Mutations in a nanobody against a cupin domain-containing protein

The target is a cupin domain-containing protein from Leisingera aquaemixtae.

Target sequence: MPQQGCVEVQNDQFGKEHPWHQHDTDETIVVLNGQLLFYWEGGEAICKSGDVIELPRGVRHGSKASFGDVQYLISFANVDFAR

Starting nanobody, numbered sequentially along the chain: QVQLVESGGGLVQAGGSLRLSCAASESARSLNSFGWFRQAPGPEREFVATIYTGNGNTYYRNSVKGRFTISRDNAKNTVYLQMNNMKPEDTAVYYCAASSIFIRGKADAYAYWGQGTQVTVSS

A model of the two together, with the target as the first chain:
């Protein structure tokens, strides 16, 4: 279970997509390099270096490296990286 | 249906304080991000502050850190913005906004908006 503050670095090549899915944990996503197209049932946004996404468990979402390679962190617990 | 109603705007002298309230309808309880944006004369709404109910994290525009505090009263379903040490550049229409997720500083991540309340800071 990633609730103990597990952090993952993801490196998505241009065109890579993680289509509609959901998780049973809260997640915090921090874009490190590049741009990530992030979408959910309420809309979509282009997230770039330094952008933070707080994603509640159970929210259906997806992401795509639509603008080139993108690198981002995923935290699987309620870790406050900005504090 | 989600409704957000701002109140508490008005005229304040520089250095003064003002507290804004955003009353949210019961349907807004399913949402997880509540925030304040402002629009001075110009084309874009500017991020001010947000609170994410999932972990309680708050986020602020740098120019308001230490002066403004966002908070939420869950029982009243109301979000507040306490604005202290106000400056003329804080003059704007302030909007309450809500969404199912939070993306820092991105107004287009917010699906629901109030109609705004005017805040004017005189020098």
């Amino acid at each position: 279970m990633p609730q103990q503050g597990c952090v993952e670095v993801q490196n998505d090549q241009f065109g890579k997509e993680h289509p509609w899915h959901q998780h049973d944990t809260d997640e915090t996503i921090v874009v490190l390099n590049g741009q990530l197209l992030f979408y959910w049932e309420g809309g979509e946004a282009i997230c770039k270096s330094g952008d933070v996404i707080e994603l509640p468990r159970g929210v259906r979402h997806g992401s795509k490296a639509s603008f080139g390679d993108v690198q981002y962190l995923i935290s699987f617990a309620n870790v406050d990286f900005a504090r | 249906q989600v409704q957000l109603v701002e109140s508490g705007g008005g005229l304040v002298q520089a250095g003064g304080s003002l507290r804004l309230s955003c009353a949210a309808s019961e349907s807004a309880r399913s949402l997880n991000s509540f925030g304040w944006f402002r629009q001075a004369p110009g084309p874009e709404r500017e991020f001010v502050a947000t609170i994410y109910t999932g972990n309680g994290n708050t986020y602020y525009r740098n120019s308001v850190k230490g002066r403004f505090t966002i908070s939420r009263d869950n029982a009243k379903n109301t979000v507040y913005l306490q604005m202290n040490n106000m400056k003329p550049e804080d003059t704007a229409v302030y909007y309450c906004a809500a969404s199912s997720i939070f993306i820092r500083g991105k107004a287009d991540a917010y699906a629901y908006w109030g109609q705004g309340t005017q805040v004017t800071v005189s020098s």

All structures and effects described here are computer predictions, and binding has not been measured.

The first mutant carries I101V in CDR3, where the binder's isoleucine rests against target F38, W40 and P56. The mutation is predicted to weaken binding, and the starting sequence remains the working design. The mutant cannot be placed reliably on the target. Valine is one carbon shorter and probably fills this hydrophobic patch less well.

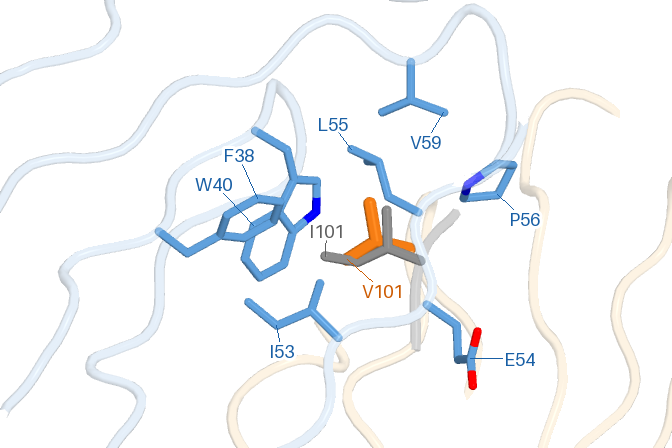
I101V near target F38, W40 and P56, with the old side chain gray, the new one orange and target residues blue. Each close-up shows one of several predicted models, with close polar atoms joined by dashes; the text follows the consensus of the predictions, so the two can differ.

The next mutant combines F102L and A111Q in CDR3. Binder F102 lies against target E54 and shares a backbone hydrogen bond with it, while A111 only grazes target G42. The result is a large predicted gain, and both mutations enter the working design. L102 keeps the contacts with E54, and Q111 hydrogen-bonds to target W40 and lies against G42. Binder R104 gains a salt bridge to E54, although I103 loses contact with W40. The longer glutamine and the slimmer leucine may both help, but their effects are not separated.

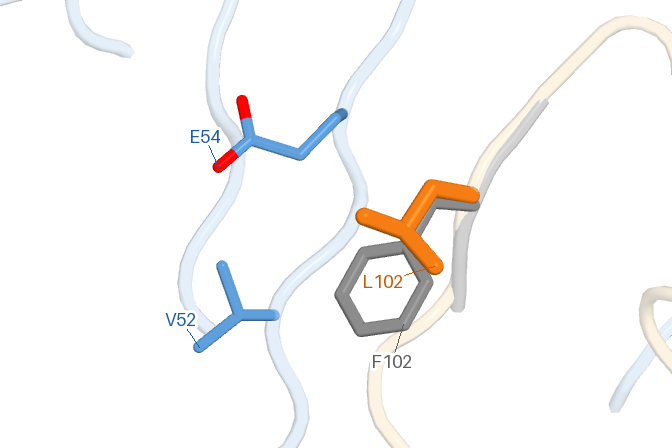
F102L beside target V52 and E54.

R104F, K106R and A109G alter CDR3 together. Binder R104 pairs with the backbone of target V52, touches its side chain and forms the salt bridge to E54. K106 bonds to target D51 and the backbone of I46, and A109 brushes W40. This mutant ranks far worse and is set aside. No dependable binding mode emerges. Removing a positive charge beside E54 is a plausible cause, though the bulkier R106 or more flexible G109 could contribute.

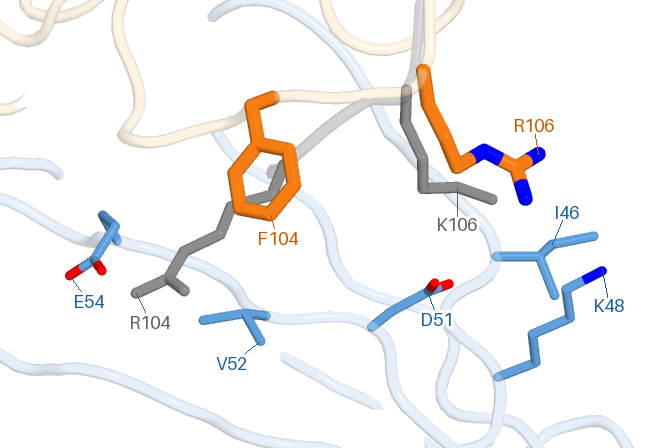
K106R and R104F laid onto the earlier design's pose, near target I46, D51, V52 and E54.

S100T adds a methyl group to a CDR3 serine that hydrogen-bonds to target W40. Predicted binding is essentially unchanged, and the working design keeps serine. Threonine makes the same bond, suggesting that the hydroxyl is the useful feature and the methyl is merely tolerated.

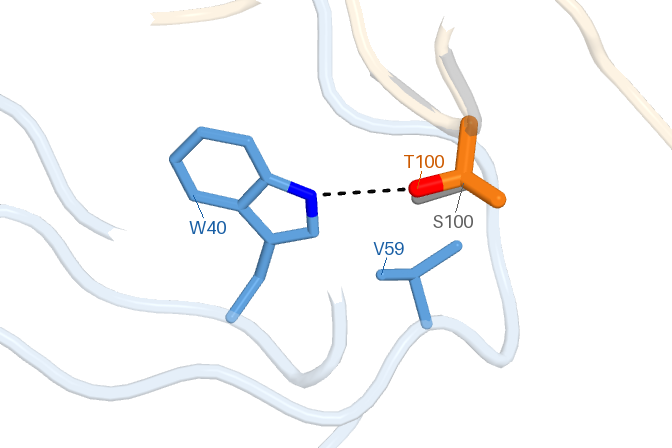
S100T with target W40 and V59.

N32L in CDR1 is paired with Y59R in CDR2. Binder N32 sits against target P56, and Y59 makes marginal contact with target E54. The pair is predicted to destabilize the complex severely and is not kept. Leucine beside a proline and arginine near a glutamate look chemically reasonable, but the mutant has no reliable placement, so contacts cannot explain the loss.

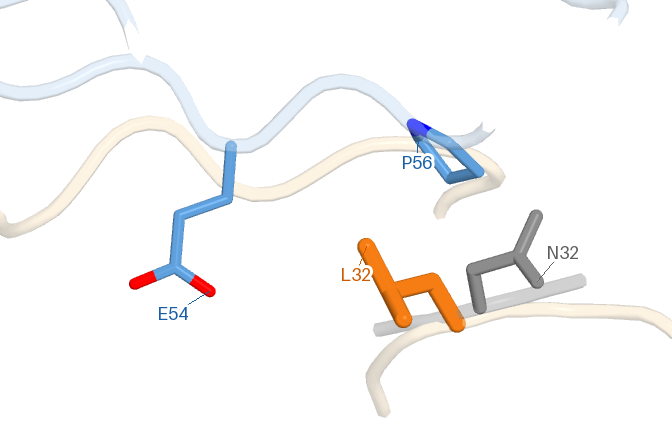
N32L near target E54 and P56.

Another CDR3 mutant contains S99G, L102F and D108E. Binder S99 grazes target W40, L102 holds E54, and D108 lightly touches W40, E44 and A45. It ranks worse, leaving the working design as it is. G99 has no persistent contact, E108 remains peripheral, and F102 keeps the backbone bond. Binder I103 regains W40, but the S100 hydrogen bond and the R104–E54 salt bridge disappear. That bridge is also absent from the starting design, so phenylalanine at 102 may hinder it.

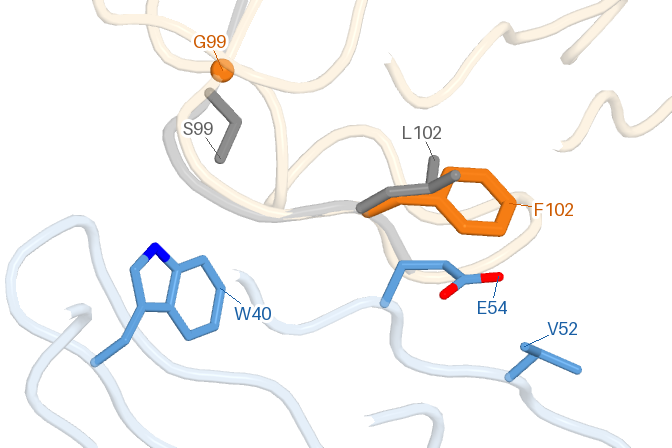
L102F and S99G with target W40, V52 and E54.

I101M and L102I change adjacent binder residues, the first contacting target F38, W40 and P56 and the second E54. A large predicted loss follows, and neither is retained. M101 still reaches F38 and W40 but meets L55 in place of P56, while I102 preserves the contacts with E54. Binder Y52 also loses P56, and Q111 gains a bond to the target's G42 backbone. Poorer coverage of P56 by an unbranched methionine may account for the decline.

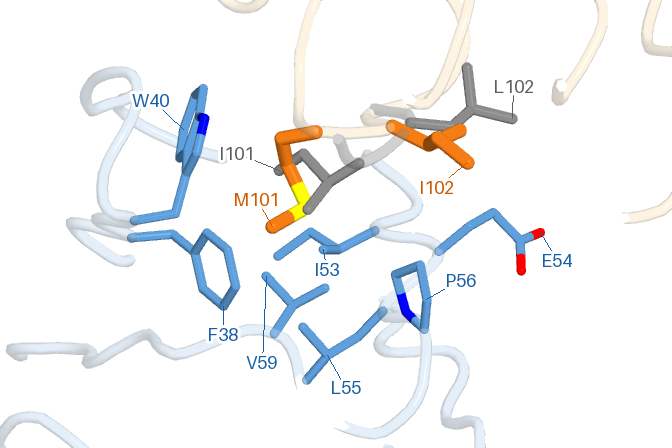
I101M and L102I near target F38, W40, E54, L55 and P56.

G54V places a side chain on a CDR2 glycine that has no lasting contact with the target. It is predicted to strengthen binding and joins the working design. The binder's new V54 rests on target P56. As this is the only mutation, the gain belongs to it, and probably comes from burying more of the proline's nonpolar ring.

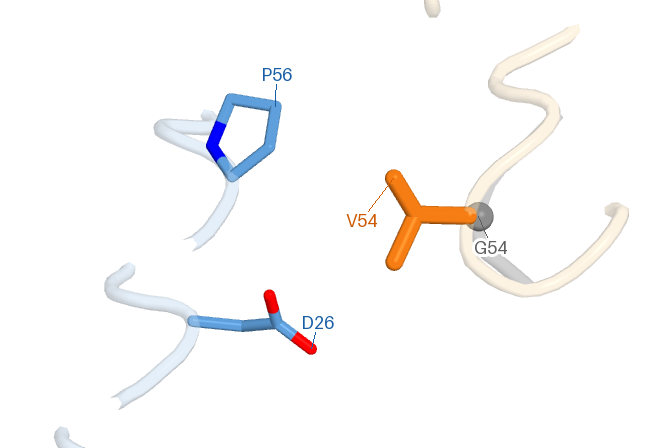
G54V with target D26 and P56.

V54G and L102R replace the binder residues that lie against target P56 and E54, respectively. This mutant is expected to be a much weaker binder and is dropped. G54 no longer reaches P56. R102 keeps the backbone bond and adds a salt bridge to E54, without rescuing the complex. The loss exceeds the earlier gain from valine, suggesting that arginine is itself costly, perhaps because binder R104 already supplies a positive charge there.

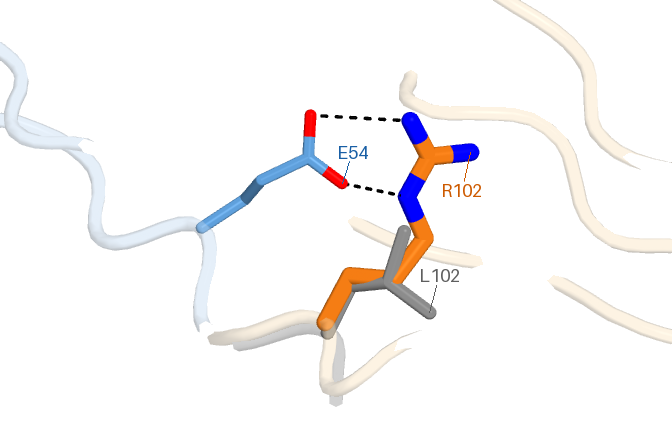
L102R beside target E54.

In the following mutant, V54S accompanies D108E. Binder V54 covers target P56, and in the current complex D108 lies against target A45. The combination is predicted to weaken binding, so the working design stands. S54 makes no sustained contact, and E108 only skims target W40, E44 and A45. A small polar serine is probably a poor substitute for valine on the proline ring.

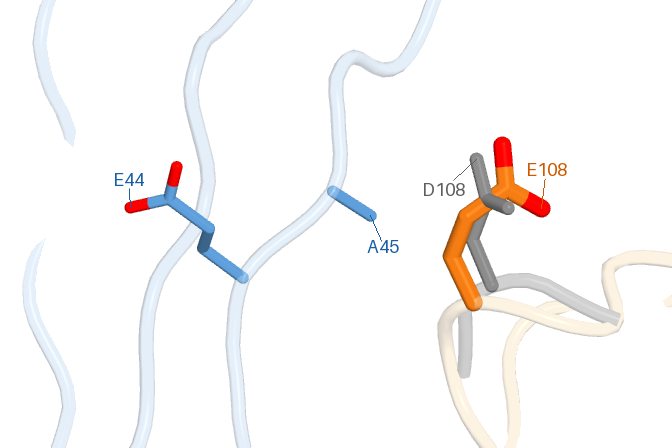
D108E near target E44 and A45.

V54G is next combined with Q111N, which shortens the CDR3 residue that hydrogen-bonds to target W40 and touches G42. Valine again starts out on target P56. The mutant ranks far worse and is not carried forward. N111 stays against G42 and bonds to its backbone instead of W40, while binder G54 and I101 are both out of contact with P56. Reduced cover of the proline probably matters, and the shorter amide may add to the cost by shifting CDR3.

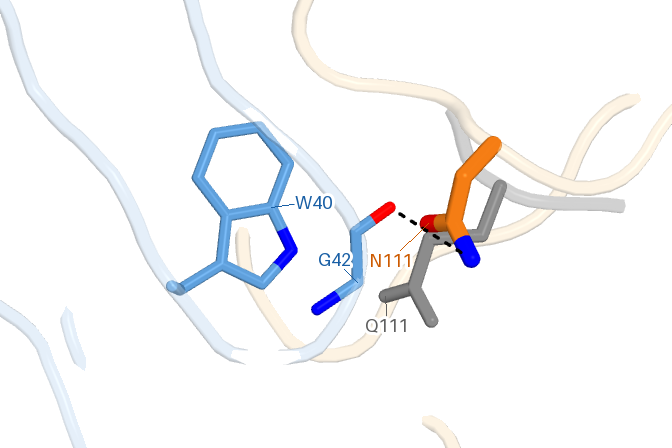
Q111N with target W40 and G42.

L31M in CDR1 is tested with S99G and D108E. Binder L31 has no regular contact with the target, S99 brushes W40, and D108 rests on A45. Together they are predicted to stabilize the complex, and all three pass into the working design. Neither M31 nor G99 holds a contact, and E108 only grazes target W40, E44 and A45. Binder I103 recovers W40, while Q111 loses its hydrogen bond to it. The mutated residues' own contacts do not explain the gain, which may reflect a small rearrangement of the loops. Since S99G and D108E also occur in the earlier L102F mutant, that loss now points more toward phenylalanine, although the two mutants also differ at binder positions 31 and 54.

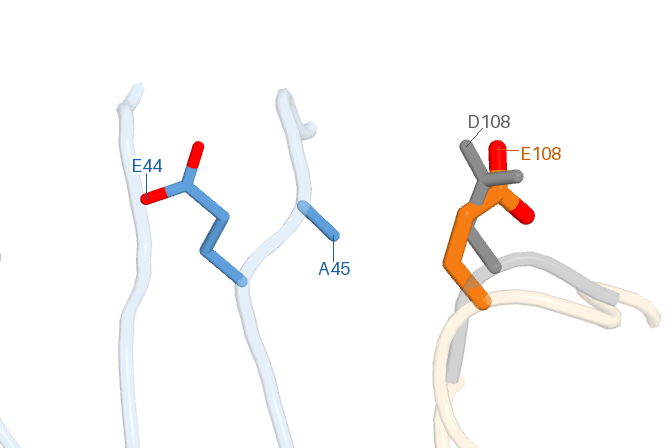
D108E alongside target E44 and A45.

Y52D, L102G and A109L span CDR2 and CDR3. Binder Y52 lies across target E54 and P56, L102 contacts E54, and A109 is just within reach of W40. The predicted loss is large, and the mutant is discarded. Its position on the target is uncertain. Aspartate replaces an aromatic surface with a negative charge near E54, and glycine removes a side chain from the same area, so either could be responsible, as could the added bulk at 109.

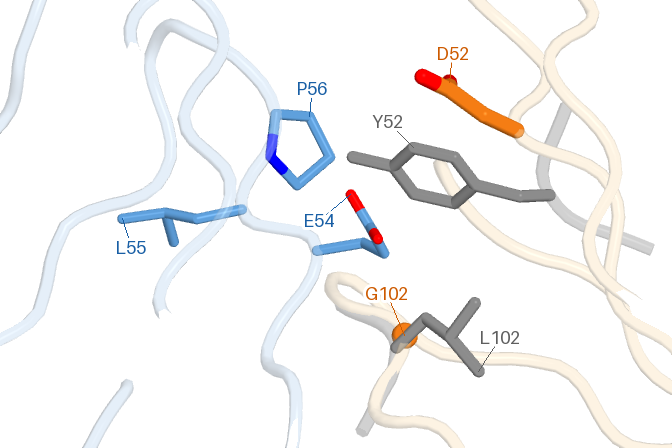
L102G and Y52D near target E54, L55 and P56.

V54Y, L102R and A109Y enlarge the binder residues that touch target P56, touch E54 and graze W40, respectively. These mutations are predicted to destabilize the complex greatly, and none is adopted. No well-defined complex is obtained. Arginine at 102 again accompanies a loss, and the tyrosines may be too large for sites occupied by valine and alanine.

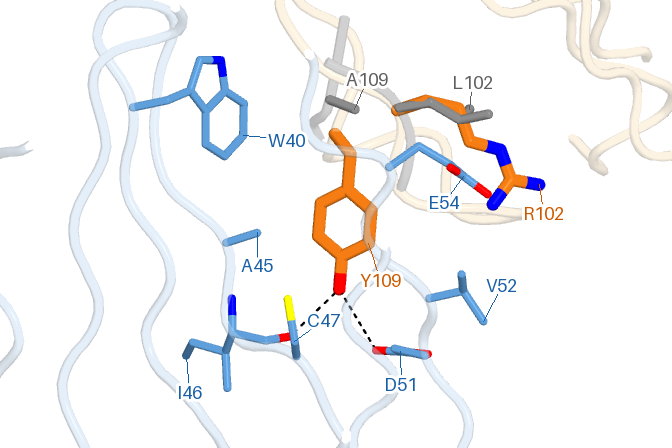
L102R and A109Y with target W40, A45, V52 and E54.

V54G is also paired with L102I, changing the binder's contacts with target P56 and E54. The mutant is expected to be a weaker binder, and the working design is unchanged. G54 leaves P56, whereas I102 maintains both the backbone bond and the side-chain contact with E54. Removing valine could account for this alone. Isoleucine therefore seems less disruptive than arginine at 102, which also suggests that methionine causes much of the loss in the I101M, L102I mutant.

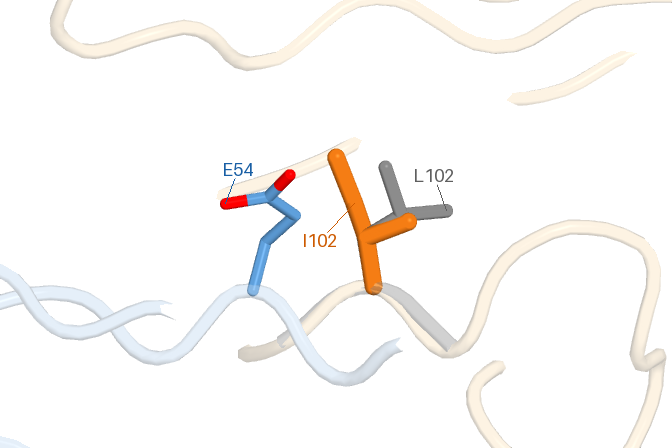
L102I beside target E54.

Y59N, I101K and R104M are introduced together. Binder Y59 skims target E54, I101 fills the patch formed by F38, W40 and P56, and R104 engages V52 and E54. This mutant ranks far worse and is not retained. It cannot be positioned with any certainty. Lysine brings a charge to a hydrophobic site and methionine cannot form the salt bridge, both likely penalties, while the effect of Y59N is unresolved.

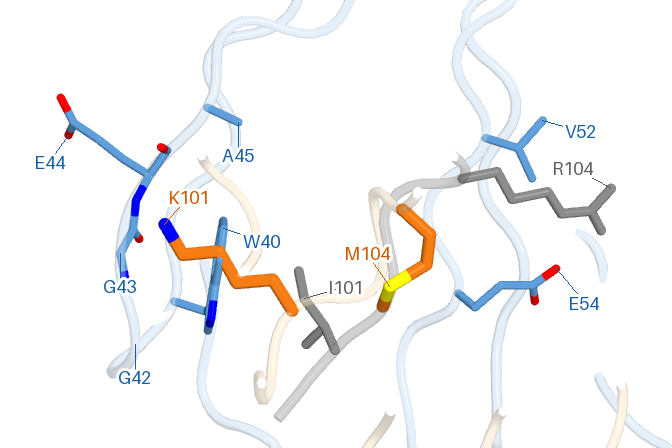
I101K and R104M laid onto the earlier design's pose, near target W40, V52 and E54.

The best design overall carries L31M, G54V, S99G, F102L, D108E and A111Q. It has a confidently modelled interface and is expected to be a much stronger binder than the starting nanobody.

Final sequence: QVQLVESGGGLVQAGGSLRLSCAASESARSMNSFGWFRQAPGPEREFVATIYTVNGNTYYRNSVKGRFTISRDNAKNTVYLQMNNMKPEDTAVYYCAAGSILIRGKAEAYQYWGQGTQVTVSS

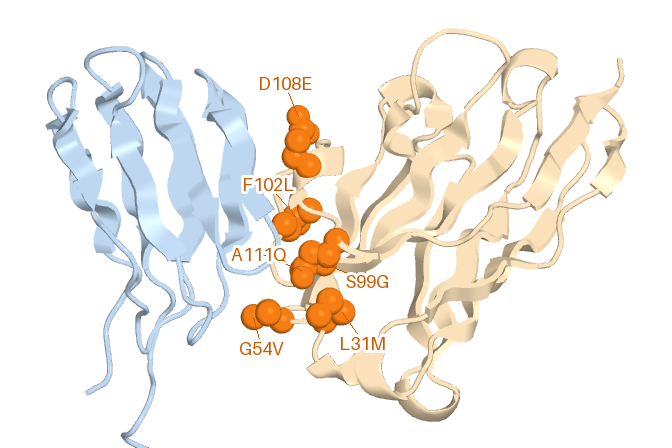
The final complex, with the target pale blue, the binder pale orange and side chains that differ from the start shown as orange spheres.

The predictions favor a binder that covers the target's hydrophobic patch at F38, W40 and P56 while pairing with the backbone of the strand containing V52 and E54. Isoleucine at binder position 101 suits the patch best among the residues tried, supported by I103 against target W40, C47 and I53. Binder N32, Y52 and a compact nonpolar V54 surround target P56. A small hydroxyl side chain at 100, serine or threonine, provides a hydrogen bond to W40, and glutamine at 111 lies against target G42.

Along the strand, the predictions favor leucine at binder position 102 and positive side chains at 104 and 106, where R104 meets target E54 and K106 meets D51. They disfavor shortening I101 or stripping the side chain from V54. With less certainty, because these mutations occur only in combinations, they also disfavor methionine or lysine at 101, arginine, phenylalanine or glycine at 102, an acidic residue at 52, bulky residues at 109 and loss of the charge at 104.